Engineer: The target is human UPF0696 protein C11orf68: EDGFTAEHLAAEAMAADMDPWLVFDARTTPATELDAWLAKYPPSQVTRYGDPGSPNSEPVGWIAVYGQGYSPNSGDVQGLQAAWEALQTSGRPITPGTLRQLAITHHVLSGKWLMHLAPGFKLDHAWAGIARAVVEGQLQVAKVSPRAKEGGRQVICVYTDDFTDRLGVLEADSAIRAAGIKCLLTYKPDVYTYLGIYRANRWHLCPTLYESRFQLGGSARGSRVLDRANNVELT

The starting minibinder is: SPEEIREEIEELLEKAEELLEEAEKLFKEGVDYRKARELLMEVFKLLWEALRLAEKLGNRELLERAWELIRRAWQLLLKLRELLK

Co-folded model of the target and the binder:
Amino acid sequence: EDGFTAEHLAAEAMAADMDPWLVFDARTTPATELDAWLAKYPPSQVTRYGDPGSPNSEPVGWIAVYGQGYSPNSGDVQGLQAAWEALQTSGRPITPGTLRQLAITHHVLSGKWLMHLAPGFKLDHAWAGIARAVVEGQLQVAKVSPRAKEGGRQVICVYTDDFTDRLGVLEADSAIRAAGIKCLLTYKPDVYTYLGIYRANRWHLCPTLYESRFQLGGSARGSRVLDRANNVELT
Amino acid sequence: SPEEIREEIEELLEKAEELLEEAEKLFKEGVDYRKARELLMEVFKLLWEALRLAEKLGNRELLERAWELIRRAWQLLLKLRELLK
């Protein structure tokens, strides 16, 4: 609880954004090449810093797949940061509504479903399923962390364009479940990531908007989704 | 003891601020952005430890100092990310 583990990982993830990525880009690469690429770069074997015997000899920050419909748009991150700094010194209250409005104003609307898996077959299989869903057009963009030296759990991030579009977020959850994913998913808007707002934040904000739990034989969605801000089950 | 913990927190915060100022200088001068990133990762290690100890001690002033340095450090990290990504 008091180790700030999420905050350490968040800073390391931000640093990883600055290193090279291994990318399969469906906009420029035929879908028939995906299986070979997945076999060459399984996330349980790609190492963060290029260890001997791994498929990569150089540092890798992330392994990613871009779908054919992917259009890069991180929004006005610099303007967001400037407005956030001004707000913190203004004396005005900081609430979830504040963050939502900042995100809308600066067009930083993306968010992601997150899943954490130990290195090995289960991680590689889950990633392959997600990557295929992206290339086939059911999802737009996903990334997975490489293997850390100490071998902790790795993260798969499945992005959506607009965290304020609840239906779109739920459709992504459904596509993830259709790819065979049964683990817990949590959804976090990128605005919280860019502003460095994680679980142990001074405003008591909840950066996780939704949780999704697999539901066998239940709804057509294949999951139960909880709205964390309102503590209301959506499904 | 509480006094020894307080002194340890102050040493951590002082060192963190020193490294943060060095990273901010490198960024402002437009030189060696990678070193600035490495300094920031060390700054965060020092600050999370300082924050952990300050929470344990219950010292509001030290908590506020740690959070202010974290705010400055994160601001610079995001700027570096936008340049180096």

Analyst: All the structures and binding outcomes here are predicted rather than measured.

Engineer: In the first round, is the binder with Y33P and L51F predicted to bind better, worse or the same?

Analyst: Far worse. In helix 2, L51 rests against the target's F4, whereas F51 finds no stable partner, and the binder's W48 loses F4 too. Binder contacts with the target's V77 and Q81 also go. Position 33 makes no lasting contact either way. Phenylalanine may fit poorly at 51, but the two effects can't be separated.

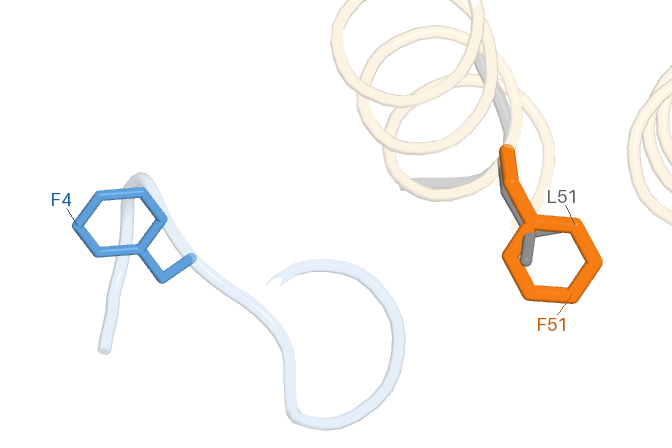
L51F beside the target's F4, with the old side chain gray, the new one orange and the target blue. These views use one predicted model apiece and draw its polar contacts as dashes; a bond that most other predictions lack is treated as absent in the text.

Engineer: Consider Y33P with R72E. Does that raise, lower or preserve predicted binding?

Analyst: Lowers it. R72E reverses a charge on helix 3, but neither position engages the target before or after, so the contacts don't explain the loss.

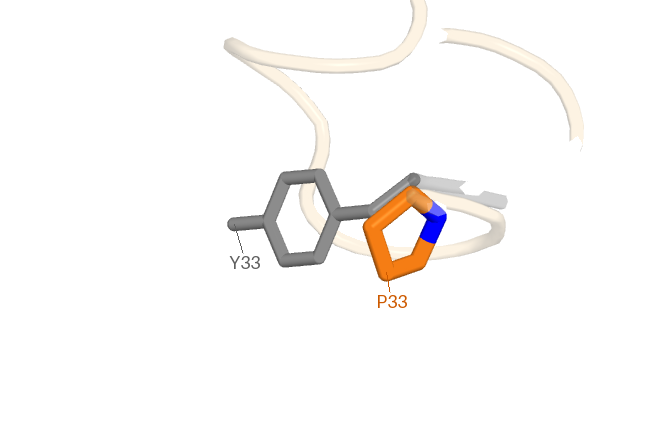
Y33P, with no target residue near enough to show.

Engineer: Assume Y33P and K79M are introduced. Is binding predicted to drop?

Analyst: Yes, slightly. Lysine and methionine at 79 both just graze the target's Q81, and P33 has no steady partner. A positive charge goes, but no contact change accounts for the dip.

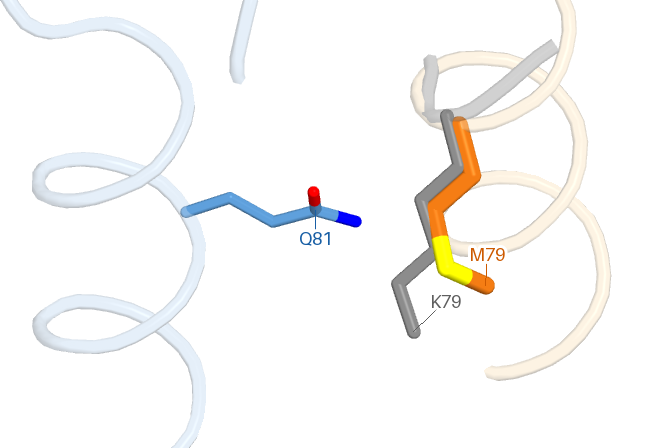
K79M beside the target's Q81.

Engineer: Would you expect E7K, E14K and Y33P to loosen the binder's hold?

Analyst: No, the predicted hold is about unchanged. The two charge reversals lie on helix 1, and none of the three positions engages the target. P33 can apparently be tolerated, at least in this company.

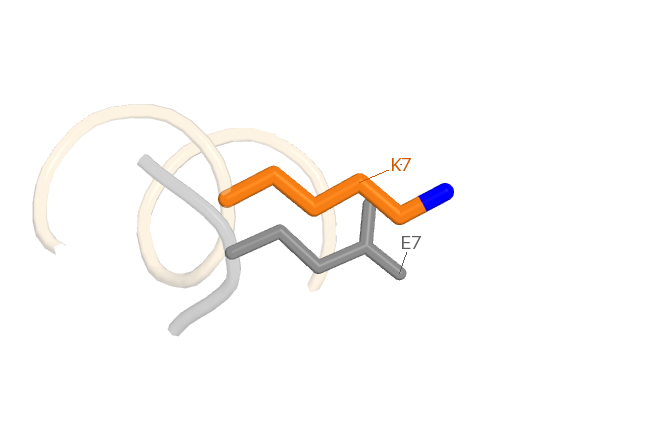
The binder's E7K, with no target residue in range.

Engineer: Is the Y33P, K85W variant predicted to be better, worse or the same?

Analyst: Worse, so the starting sequence remains the best design so far. At the binder's tail, K85 only brushes the target's D17, M18 and S74, while W85 lies against its D17 and W21. That added packing doesn't explain the decline, and P33 may contribute.

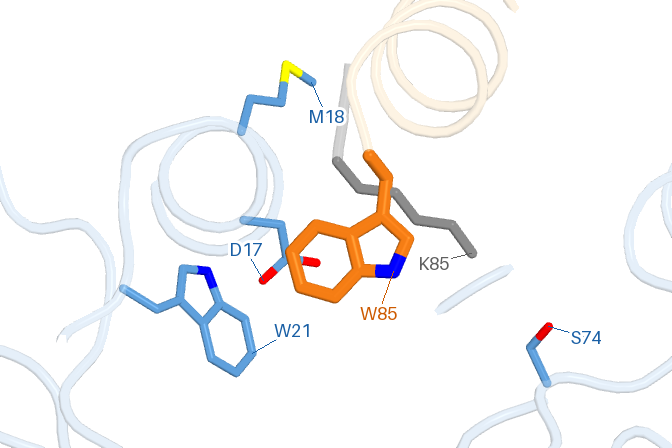
K85W with the target's D17, M18, W21 and S74.

Engineer: Consider I70V alone. Does it raise, lower or preserve computed binding?

Analyst: Raises it, and V70 is carried forward. Neither residue at this helix 3 position makes steady target contact. Elsewhere, the binder's W48 gains a hydrogen bond to the target's H8, while its M41 leaves the target's A15 and its E64 loses a salt bridge to the target's R202. Removing one carbon may let the helices settle differently.

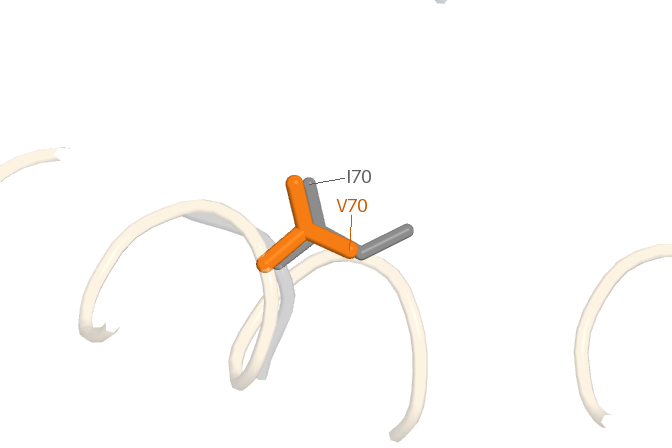
I70V, with no target residue close enough to draw.

Engineer: Assume Y33P, V70I and L80F go in. Is binding predicted to drop?

Analyst: Yes, sharply. L80 in helix 3 sits against the target's M18, which F80 only skims, as does P33. The binder's E55, W74 and L77 lose contact with the target's F4, L195 and A11, respectively. The rigid ring may disturb the fit, but this round also undoes the helpful V70.

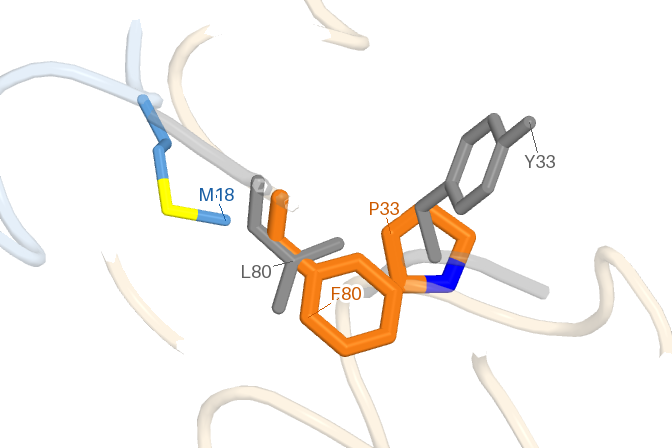
L80F and Y33P with the target's M18.

Engineer: Would you expect L19K, E64D and R71M to loosen the hold?

Analyst: Yes, it is predicted to loosen. R71 in helix 3 forms a salt bridge with the target's E85; neutral methionine cannot, and meets the target's W203 instead. Binder positions 19 and 64 have no steady target contact either way. The hydrogen bond to the target's H8 also disappears.

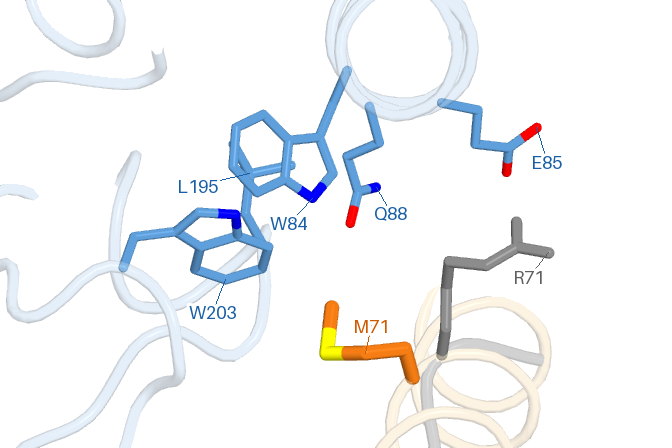
R71M with the target's W84, E85, Q88, L195 and W203.

Engineer: Is R71M by itself predicted to be better, worse or the same as the best design so far?

Analyst: Worse. M71 now leans on the target's R202, and again the bridge to its E85 and the bond to its H8 are lost. A new salt bridge from the binder's E68 to R202 apparently doesn't compensate. This suggests that E85 favors a positive partner.

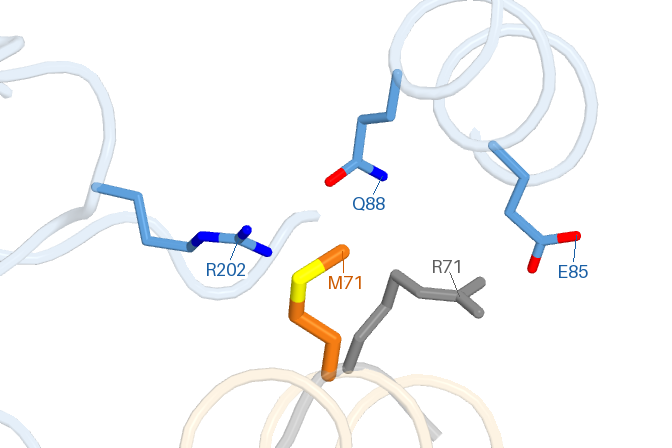
R71M with the target's E85, Q88 and R202.

Engineer: Consider Y33P, E38M and V70I. Do they raise, lower or preserve modelled binding?

Analyst: They lower it. None of these positions holds the target before or after. The binder's M41 regains the target's A15 and its W48 loses the bond to the target's H8, reversing changes seen with I70V. Restoring isoleucine is a plausible cause, though it isn't isolated here.

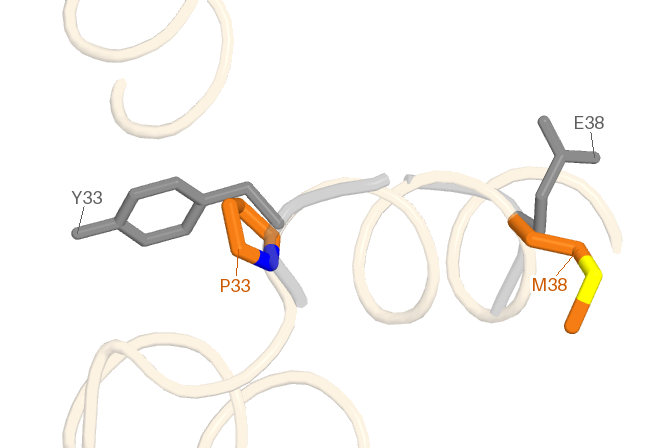
Y33P and E38M, with no target residue near enough to show.

Engineer: Assume Y33P, V70I and L78M are introduced. Is binding predicted to fall?

Analyst: Yes, it is. L78 in helix 3 nestles against the target's V77, Q81 and Y194; the longer methionine keeps the latter two and trades V77 for M14. Hydrogen bonds to the target's H8 and Q81 are lost. With V70 reverted too, methionine can't be singled out.

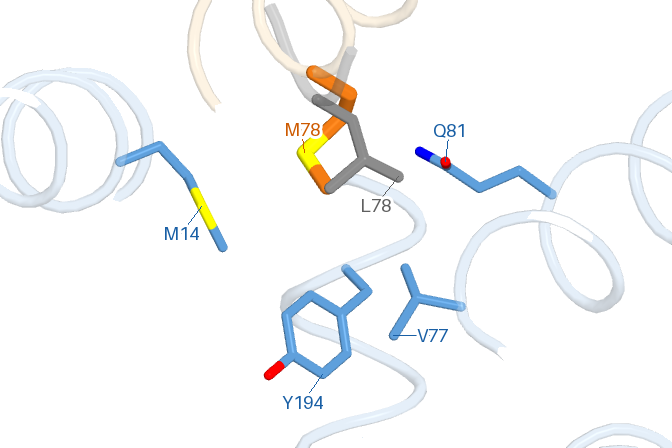
L78M among the target's M14, V77, Q81 and Y194.

Engineer: Would you expect Q75M and K79R to loosen the hold?

Analyst: No, the predicted hold tightens slightly, and both helix 3 substitutions are kept. M75 retains glutamine's backbone hydrogen bond to the target's Q81 and its contact with E85, and adds packing against Q81. Where K79 merely grazes Q81, R79 forms a salt bridge with E85, which the binder's R71 gives up. Either the packing or the new pairing could supply the gain.

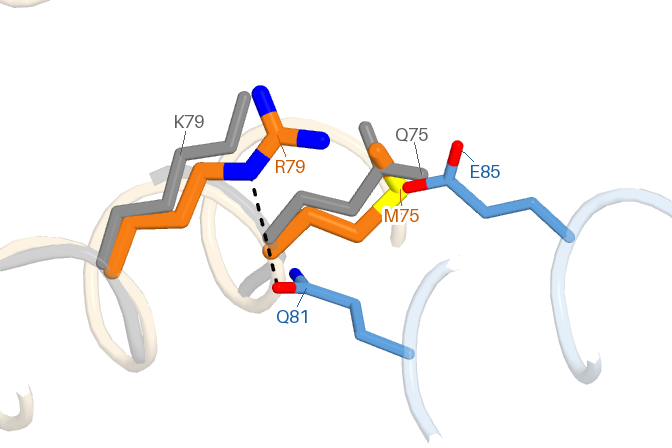
Q75M and K79R with the target's Q81 and E85.

Engineer: Is a variant with Y33P, K45L, L78V and L84Y predicted to bind better, worse or the same?

Analyst: Better, and all four are carried forward. In helix 2, L45 lies against the target's H8 as lysine does, but without a charge. The smaller V78 keeps the target's M14, Q81 and Y194 and releases V77. Y84 only brushes the target's M18, where L84 rests against it, and P33 now grazes it too. The binder's W74 gains a hydrogen bond to the target's T193 backbone, its W67 takes over contact with the target's Y198, and its R71 recovers the E85 bridge. Helix 3 may sit better, but no single substitution can be credited.

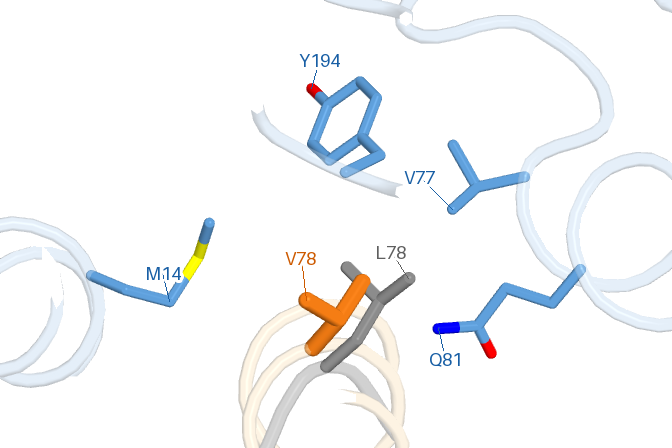
L78V with the target's M14, V77, Q81 and Y194.

Engineer: Consider R81M. Does it raise, lower or preserve predicted binding?

Analyst: Roughly preserves it, and R81 stays. This helix 3 arginine lies along the target's M14, forms a salt bridge with its D17 and hydrogen bonds to its Y194. Methionine loses those polar links but fits against the target's M14, A15, D17 and M18, so nonpolar packing may offset the loss.

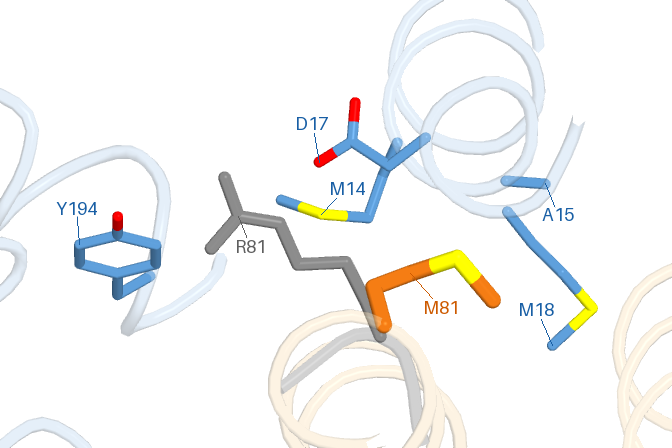
R81M with the target's M14, A15, D17, M18 and Y194.

Engineer: Which design comes out best overall?

Analyst: The one with Y33P, K45L, I70V, Q75M, L78V, K79R and L84Y. It has a confidently modelled interface and is predicted to bind far better than the start: SPEEIREEIEELLEKAEELLEEAEKLFKEGVDPRKARELLMEVFLLLWEALRLAEKLGNRELLERAWELVRRAWMLLVRLRELYK

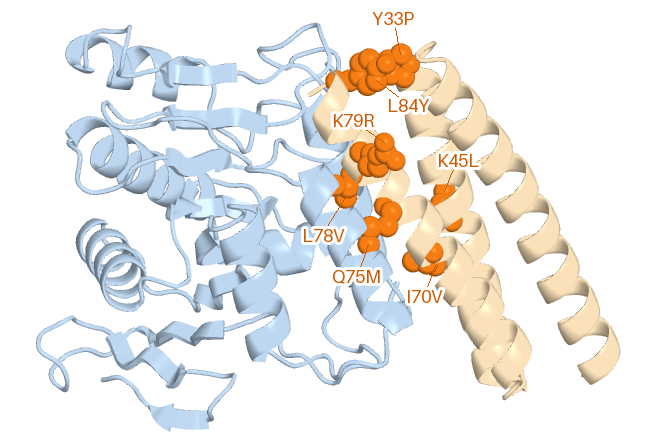
The whole final complex, with the target pale blue, the binder pale orange and the side chains changed from the start as orange spheres.

Engineer: What does this target want from a binder?

Analyst: The predictions favor a largely nonpolar face on helices 2 and 3. The binder's M41, F44, W74 and L77 surround the target's A11, while its W48, L51 and W67 cover the target's F4. Two tryptophans also supply hydrogen bonds, W48 to the target's H8 and W74 to its T193 and Y194 backbone, though neither is tested by substitution.

Around that face, the binder's R34 and R37 pair with the target's D19, and its R71 with the target's E85. Binder position 81 accepts arginine or methionine. Valine is favored over isoleucine at 70, while L45, M75, V78 and R79 are supported only in combination. The predictions argue against methionine at 71 and, less certainly because other substitutions accompany them, against phenylalanine at 51 or 80 and tryptophan at 85.